# Antibody recognition of an RNA polymerase alpha subunit C-terminal domain

The target is an RNA polymerase alpha subunit C-terminal domain-containing protein from Streptosporangiaceae.

Target sequence: MSTLIRESAAVLVAQSGLPDDHPIKALPGLTWHATKPLEKANPPIIMVEDLAARTDDELLQIPQFGQRRLDMVKSALLAALTEIAEKREQEHT

Starting antibody Fv, each chain numbered sequentially: VH: EVQLLESGGGLVQPGGSLRLSCAASGFSLSVSIMMWVRQAPGKGLEWVSSIHLLVDLTFYADTVKGRFTISRDNSKNTLYLQMNSLRAEDTAVYYCARIKPSLSGSALYWGQGTLVTVSS VL: QSALTQPASVSGSPGQSITISCTGTSSNDLDEGYVSWYQQHPGKAPKLMIYDVNKRPSGVSNRFSGSKSGNTASLTISGLQAEDEADYYCSSFAGVFRRVFGTGTKVTVL

Modelled complex:
């Protein structure tokens, strides 16, 4: 079995501490290819709150948005979580 | 200043075990994303393992999966690589590196490396 | 299947420009990802020279530039200097938090 991030995108958005209106395309390490199918969804998925409103199964129904691209989005959310946590560590030193 | 210092390399027989350490200073390991990268003598860089330490999520190259375990001790600010069932092809300099999310996951900080030699 | 393809060596004279290519594989397609480049002098750890295809970390000379077209990334070194003689590796994602490196290119300054 390939390595999967078991937490849902919604859980990772909540764990990240990002503002609701944080653009998905501003997440670390995402290219336009991963975000474009989300932008073309109906309704469009543009901000992290739009991800949090959907289950992984619902996201996987989006045309051109499969498991690989979902994993890329989840990886970017995890990277953002570290970025916020590292910034907080710097502020306390 | 961010610094990474690997240790624990040495000579080991095939089938043996060895634990590498990567002592971190200048940042908190506990929230970081870290990796091990190896380089066989005269060869290129090969990714070995990564860990997201805040959520404890680990990844391994297929060549080491089941034999190597990445772990940490947050109280010592130290990353580990436990290497079991060692083979001659595991002979390499092993680097630890810190992945920076702000650089889209590139590794800005590297240790100096520690040599592991697997030989009869 | 695990390594990005790079030429084994590239050479140039001081002051010239050289370009190092990095081509993805079917399992490590560069078109959908970001690429970084590392410089490694003998006996030293790798140093990050380029991230996000074409961005330089603080302290890296603007003589180093990167680009990507489709499944091929390139590192260009302009104004070639003796200290640029080193090995260069491209790198990209290979799945979730996985990394893949290129086969490496030895740059020789003539």
């Amino acid at each position: 079995m390939s390595t999967l991030i078991r937490e849902s995108a919604a859980v990772l958005v909540a764990q990240s501490g990002l503002p609701d209106d944080h653009p998905i395309k501003a997440l670390p390490g995402l290219t336009w290819h991963a975000t474009k199918p989300l932008e073309k969804a109906n309704p469009p998925i543009i901000m992290v709150e739009d991800l949090a409103a959907r289950t992984d199964d619902e996201l996987l129904q989006i045309p051109q948005f499969g498991q690989r691209r979902l994993d890329m989005v989840k990886s970017a959310l995890l990277a953002a979580l570290t970025e916020i946590a590292e910034k907080r560590e710097q502020e306390h030193t | 200043e961010v610094q990474l210092l690997e240790s624990g390399g040495g000579l080991v027989q095939p089938g043996g075990s060895l634990r590498l350490s990567c002592a971190a200073s200048g940042f908190s390991l506990s929230v970081s994303i870290m990796m091990w990268v190896r380089q066989a003598p005269g060869k290129g860089l090969e990714w070995v393992s990564s860990i997201h330490l805040l959520v404890d999520l680990t990844f391994y190259a297929d060549t080491v999966k089941g034999r190597f375990t990445i772990s940490r001790d947050n109280s010592k600010n130290t990353l580990y690589l436990q290497m079991n069932s060692l083979r001659a092809e595991d002979t390499a300099v092993y680097y630890c590196a810190r992945i920076k999310p702000s650089l889209s996951g590139s590794a800005l900080y590297w240790g100096q490396g520690t040599l592991v030699t697997v030989s009869s | 299947q695990s390594a990005l393809t790079q030429p084994a060596s590239v050479s140039g004279s001081p002051g010239q420009s050289i370009t190092i290519s990095c081509t993805g594989t079917s399992s490590n397609d560069l078109d959908e990802g970001y690429v970084s480049w590392y410089q490694q002098h003998p006996g030293k750890a790798p140093k990050l020279m380029i991230y996000d295809v074409n961005k330089r970390p603080s302290g890296v000379s603007n003589r180093f530039s990167g680009s990507k077209s489709g499944n091929t990334a390139s590192l260009t070194i302009s104004g070639l200097q003796a200290e640029d003689e080193a090995d260069y590796y491209c790198s990209s994602f290979a799945g979730v938090f996985r990394r893949v490196f290129g086969t490496g290119t030895k740059v020789t300054v003539l």

No antibody here has been made or tested; all structures and binding effects are computed predictions.

## Heavy H52F, L54V and F59T

Against the starting design, which is the first reference, this variant loses on predicted affinity. Heavy H52, in CDR-H2, hydrogen-bonds to target T82 and the backbone of L78. Phenylalanine still touches L78 but can form neither bond. Heavy V54 keeps the contact with target L81, while heavy T59 loses the one with T3. The missing hydrogen bonds are a plausible cause.

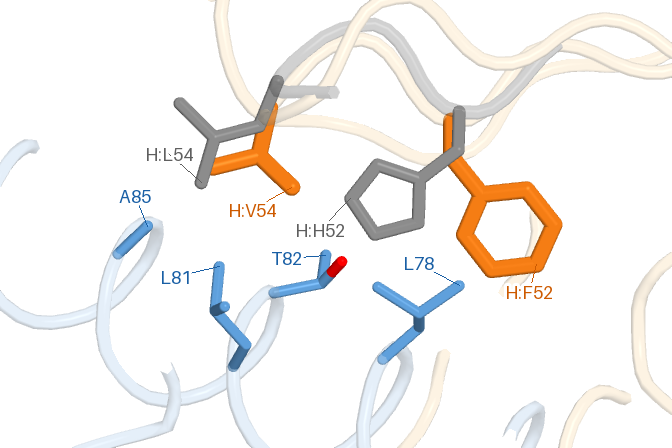
Heavy H52F and L54V beside target L78, L81 and T82, with old side chains gray, new ones orange and target residues blue. Dashes in these pictures mark polar contacts in a single prediction; the text counts only contacts that most of the models share.

## Heavy I33F and S104P, light V96F

The predicted effect on binding is strongly negative. In the reference, heavy I33 rests on target T82, heavy S104 hydrogen-bonds to the G29 backbone, and light V96 meets I5 and D71. The rings may crowd these sites, and proline lacks serine's hydroxyl, but the variant cannot be placed reliably.

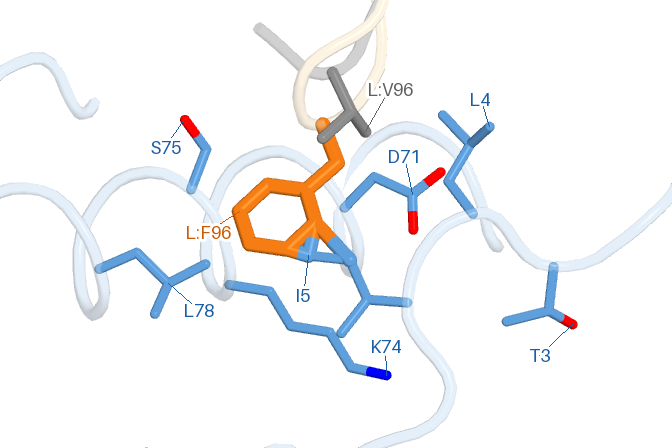
Light V96F near target I5, D71 and S75.

## Heavy P101L and S102N, light E32L

This variant is predicted to be much the weaker binder. Light E32, in CDR-L1, forms salt bridges with target R68 and R69, which leucine cannot do. The variant also replaces heavy P101, seated against target A79, T82 and E83, and the peripheral heavy S102. Its own contacts are uncertain.

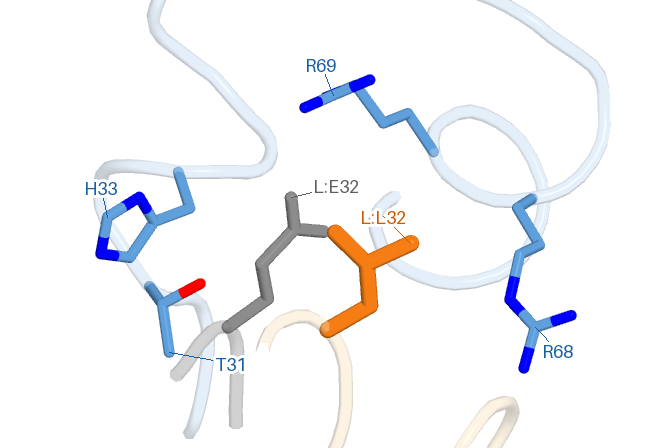
Light E32L near target H33, R68 and R69.

## Heavy P101I and S104Y, light Y34H

These substitutions loosen the predicted grip. Heavy I101 keeps proline's contacts and adds target P28, but heavy Y104 loses serine's hydrogen bond to G29. Light Y34 covers target G29, L30 and T31, whereas histidine engages only G29, albeit with a hydrogen bond. Poorer coverage of this loop may explain the loss.

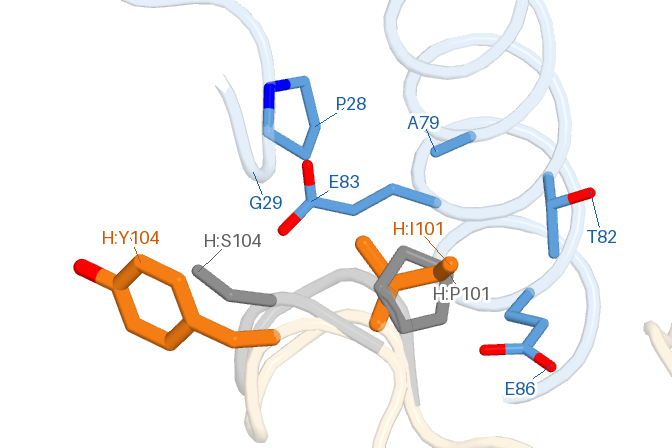
Heavy P101I and S104Y near target P28, G29 and T82.

## Heavy I33S and F59S, light E32Q

Predicted binding is greatly weakened, and no dependable complex emerges. The serines remove hydrophobic bulk that lay against target T82 and T3. Glutamine keeps the shape of light E32 but not the charge that pairs with target R68 and R69. Either kind of loss could matter.

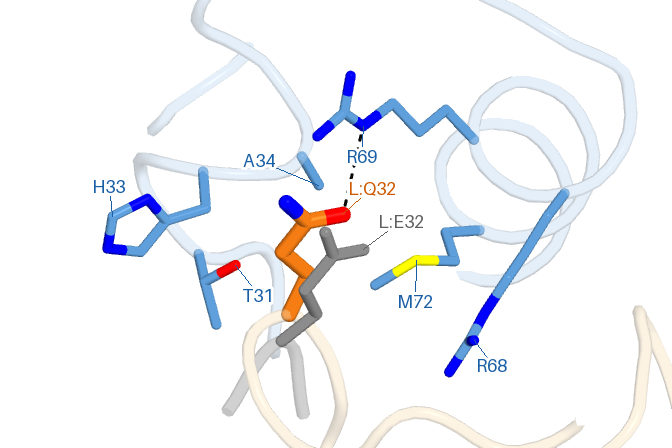
Light E32Q near target R68 and R69.

## Heavy L54P and S102G

By prediction, this pair probably impairs recognition severely. Heavy L54 lies against target L81, while heavy S102 only grazes E83. Proline restricts a backbone and glycine frees it, so both loops may change shape, though the bound arrangement is unresolved.

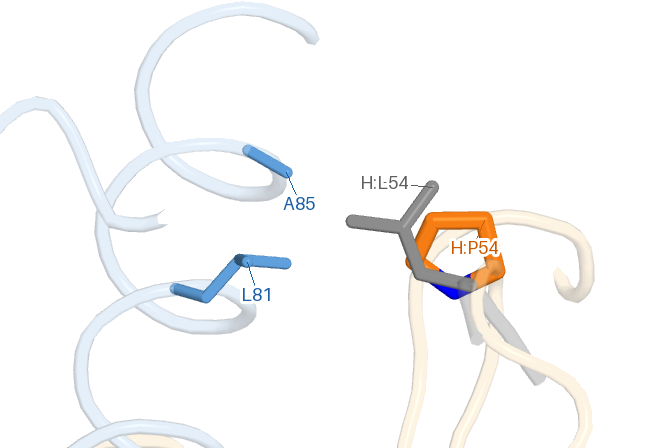
Heavy L54P, laid onto the earlier design's pose, near target L81 and A85.

## Heavy S28K and L57P, light F93I

The variant loses heavily on predicted affinity. Lysine might complement target E89, which heavy S28 touches, but proline replaces a leucine resting on target I5 and may distort CDR-H2. Light F93 has little contact to lose. Without a trustworthy structure, the cause remains open.

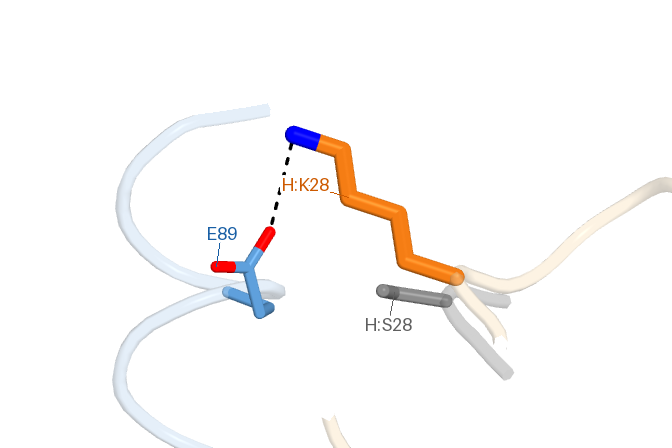
Heavy S28K beside target E89.

## Heavy R98M, light G33R and V96P

The computed effect is strongly negative. Methionine forfeits the salt bridge from heavy R98 to target E86, and light R33 brings a positive charge close to target R68. Light P96 keeps valine's contacts with target I5 and D71, so the charge changes are the likelier cause.

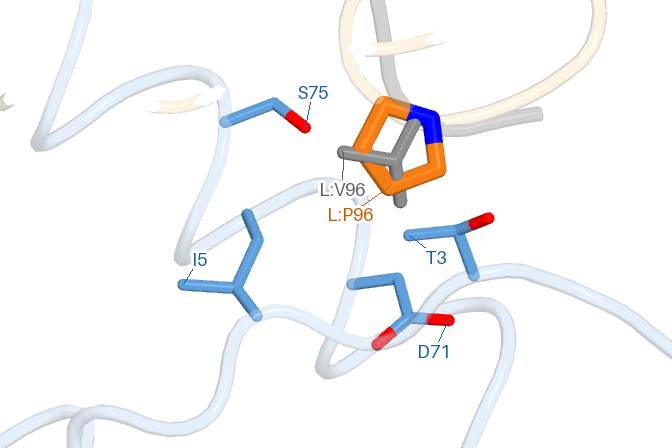
Light V96P near target I5 and D71.

## Heavy P101K and S104T, light S27D

This variant is expected to bind far more weakly, and its position on the target is uncertain. Long, charged lysine replaces the compact proline against target A79, T82 and E83, and may fit poorly. Threonine keeps a hydroxyl at heavy 104, and light 27 lies at the fringe, near target R68.

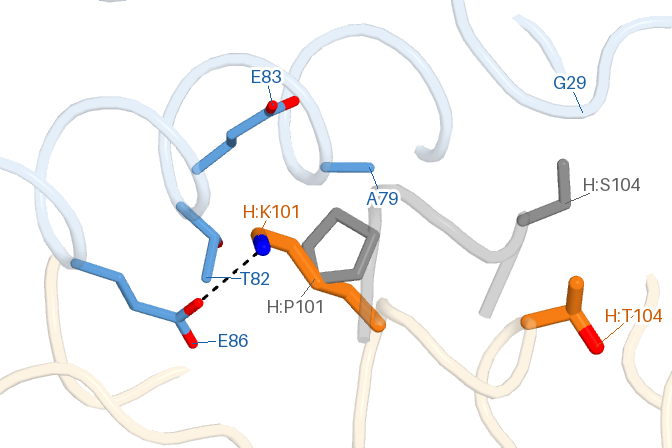
Heavy P101K and S104T near target G29, A79 and E83.

## Heavy S28N, V55L and L57M

These substitutions tighten the predicted grip, and the variant becomes the reference. Heavy N28 adds a hydrogen bond to target E89. Heavy L55 shifts from target L78 to L81, while the flexible heavy M57 spans both I5 and L78. Heavy F59 also reaches I5. Fuller hydrophobic coverage and the new bond plausibly outweigh a lost backbone hydrogen bond from heavy V31 to target T82.

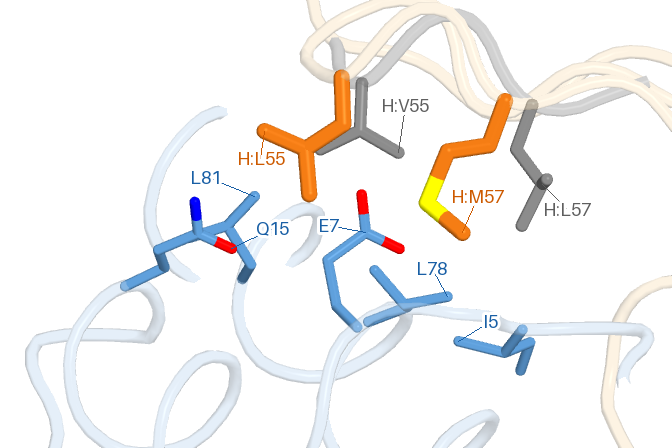
Heavy L57M and V55L near target I5, L78 and L81.

## Heavy P101S and S104Y, light R98H

Predicted binding falls far below the new reference. Heavy S101 hydrogen-bonds to the backbone of target A79 but gives up proline's contacts with T82 and E83. Heavy Y104 settles against target G29, and light H98 loses arginine's contact with L4. The added contacts apparently cannot repay the lost packing.

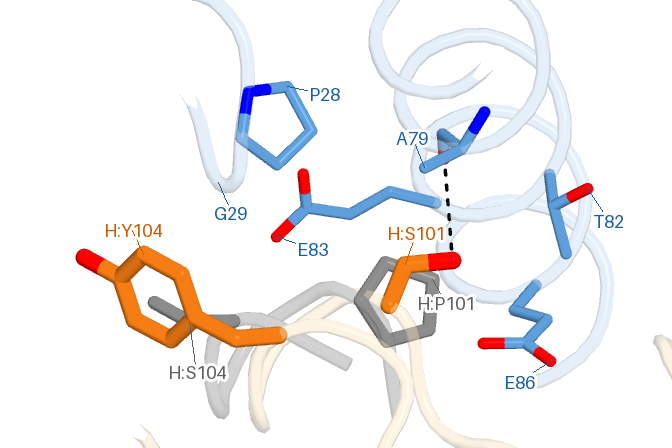
Heavy P101S and S104Y near target G29, A79 and T82.

## Heavy L54F, light S27D and R98K

The prediction is that these probably impair recognition. Heavy F54 extends from target L81 to A85, light K98 trades target L4 for a hydrogen bond to T3, and light D27 forms no salt bridge with nearby target R68. Contacts elsewhere are both gained and lost, leaving the result unexplained.

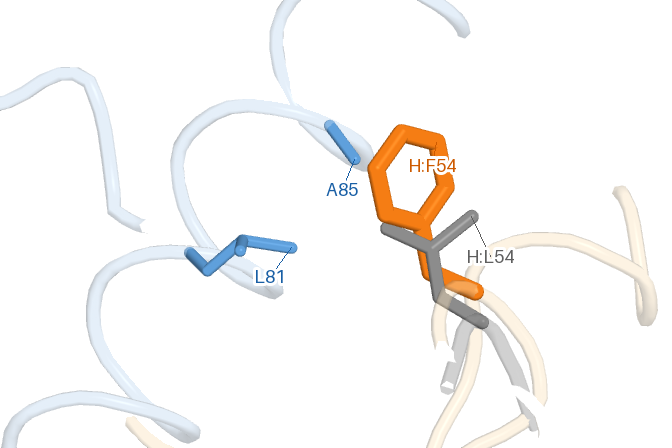
Heavy L54F beside target L81 and A85.

## Heavy L54I, light Y34F

This variant wins on predicted affinity and becomes the reference. Heavy I54 stays on target L81, which heavy H52 now also touches. Light F34 still covers target G29, L30 and T31, without tyrosine's hydrogen bond to the L30 backbone. That bond seems dispensable, but the contacts do not clearly account for the gain.

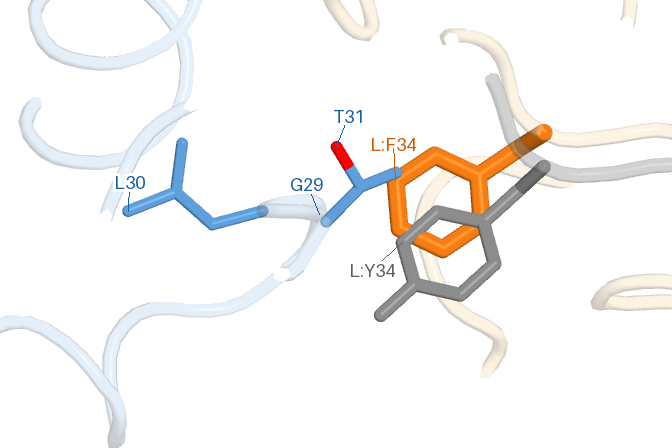
Light Y34F beside target G29, L30 and T31.

## Heavy V31I and P101V

The predicted effect is roughly neutral, so the reference stands. Heavy I31 reaches beyond target A85 to E86 and E89 and regains the backbone bond to T82. Heavy V101 preserves proline's packing. Target E86 gains hydrogen bonds from heavy 101 and 102 but loses its salt bridges to heavy R98 and K100, an exchange that may cancel out.

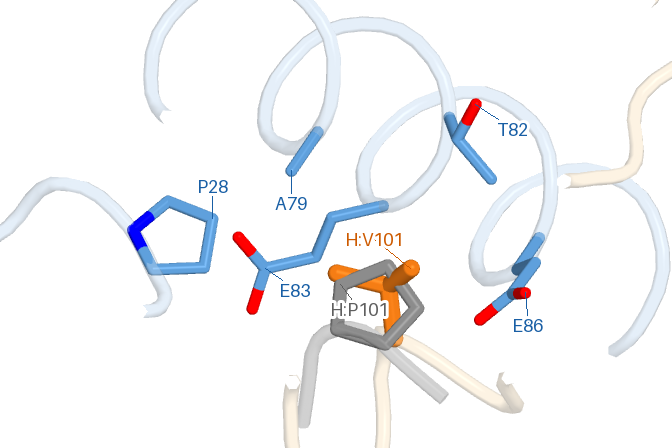
Heavy P101V near target A79, T82 and E86.

## Heavy H52Q, light F34M and G95N

This variant is the stronger binder by prediction and becomes the reference. Unlike phenylalanine, heavy Q52 preserves the hydrogen bonds to target T82 and the L78 backbone, though it sheds histidine's packing. Light M34 still covers target G29 through T31, so a ring appears unnecessary. In CDR-L3, where glycine offered almost nothing, light N95 hydrogen-bonds to target D71 and lies against S75. Backbone bonds to target T82 and T31 also return. These polar contacts may underlie the gain.

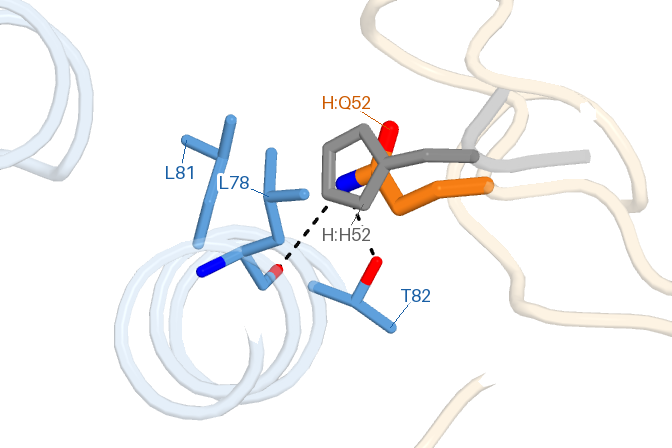
Heavy H52Q beside target L78, L81 and T82.

## Heavy S104G, light A94G

The predicted grip stays about as it was, and neither substitution is kept. Heavy 104 only skims the target with either residue. Light G94 gives up alanine's contact with target M72, apparently at little net cost.

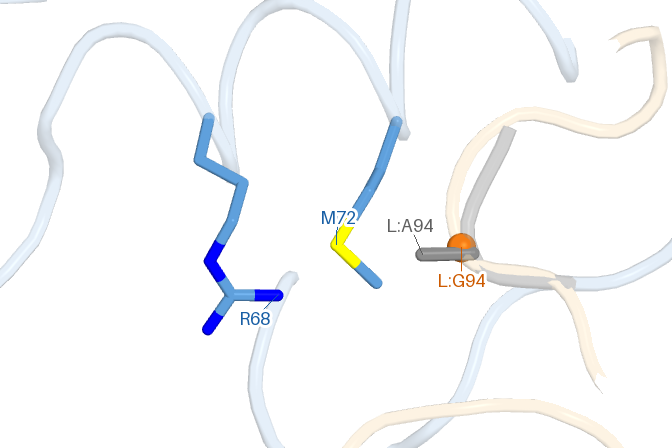
Light A94G near target R68 and M72.

## Heavy F59K, K100Q and P101Y

Predicted binding is greatly weakened, with no reliable placement. Heavy K59 puts a charge where phenylalanine met target I5, heavy Q100 cannot form lysine's salt bridge to E86, and heavy Y101 may be too large for proline's site.

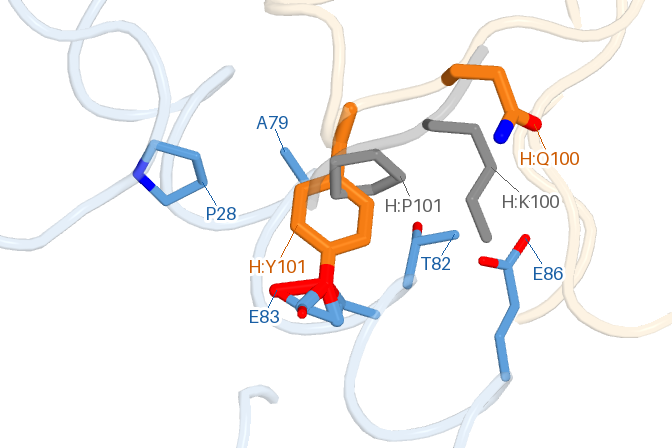
Heavy P101Y and K100Q near target T82, E83 and E86.

## What the target asks of a binder

The best design carries heavy S28N, H52Q, L54I, V55L and L57M with light Y34M and G95N. It is predicted to bind far better than the start, through a confidently modelled interface.

Final sequence: VH: EVQLLESGGGLVQPGGSLRLSCAASGFNLSVSIMMWVRQAPGKGLEWVSSIQLILDMTFYADTVKGRFTISRDNSKNTLYLQMNSLRAEDTAVYYCARIKPSLSGSALYWGQGTLVTVSS VL: QSALTQPASVSGSPGQSITISCTGTSSNDLDEGMVSWYQQHPGKAPKLMIYDVNKRPSGVSNRFSGSKSGNTASLTISGLQAEDEADYYCSSFANVFRRVFGTGTKVTVL

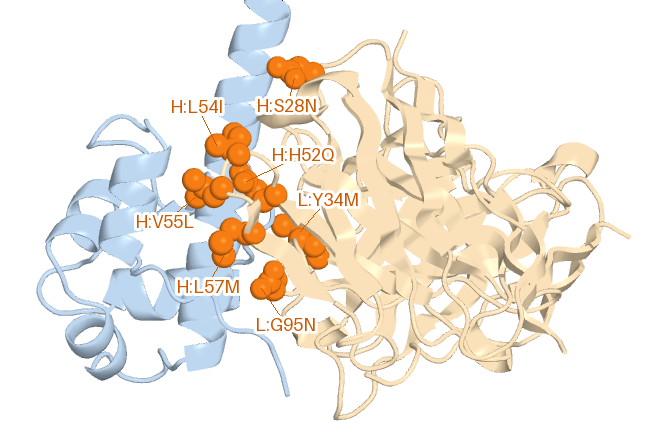
The final complex, target pale blue and binder pale orange, with side chains that differ from the start as orange spheres.

Substitutions were always made in groups, so preferences at single positions are inferences. The predictions favor hydrophobic side chains at heavy 54, 55, 57 and 59, covering target I5, L78 and L81. Beside them, heavy 52 suits a residue such as glutamine that hydrogen-bonds to target L78 and T82. Heavy 101 suits compact proline or valine, and light 34 suits phenylalanine or methionine across target G29 through T31.

They also favor complementary charge: heavy R98 and K100 facing target E86, and light D29 and E32 facing the basic patch of target R68 and R69. Asparagines at heavy 28 and light 95 supply hydrogen bonds to target E89 and D71.

The predictions argue against neutralizing those charges, adding a positive charge near target R68, introducing proline at heavy 54 or 57, or placing large or polar side chains at heavy 101.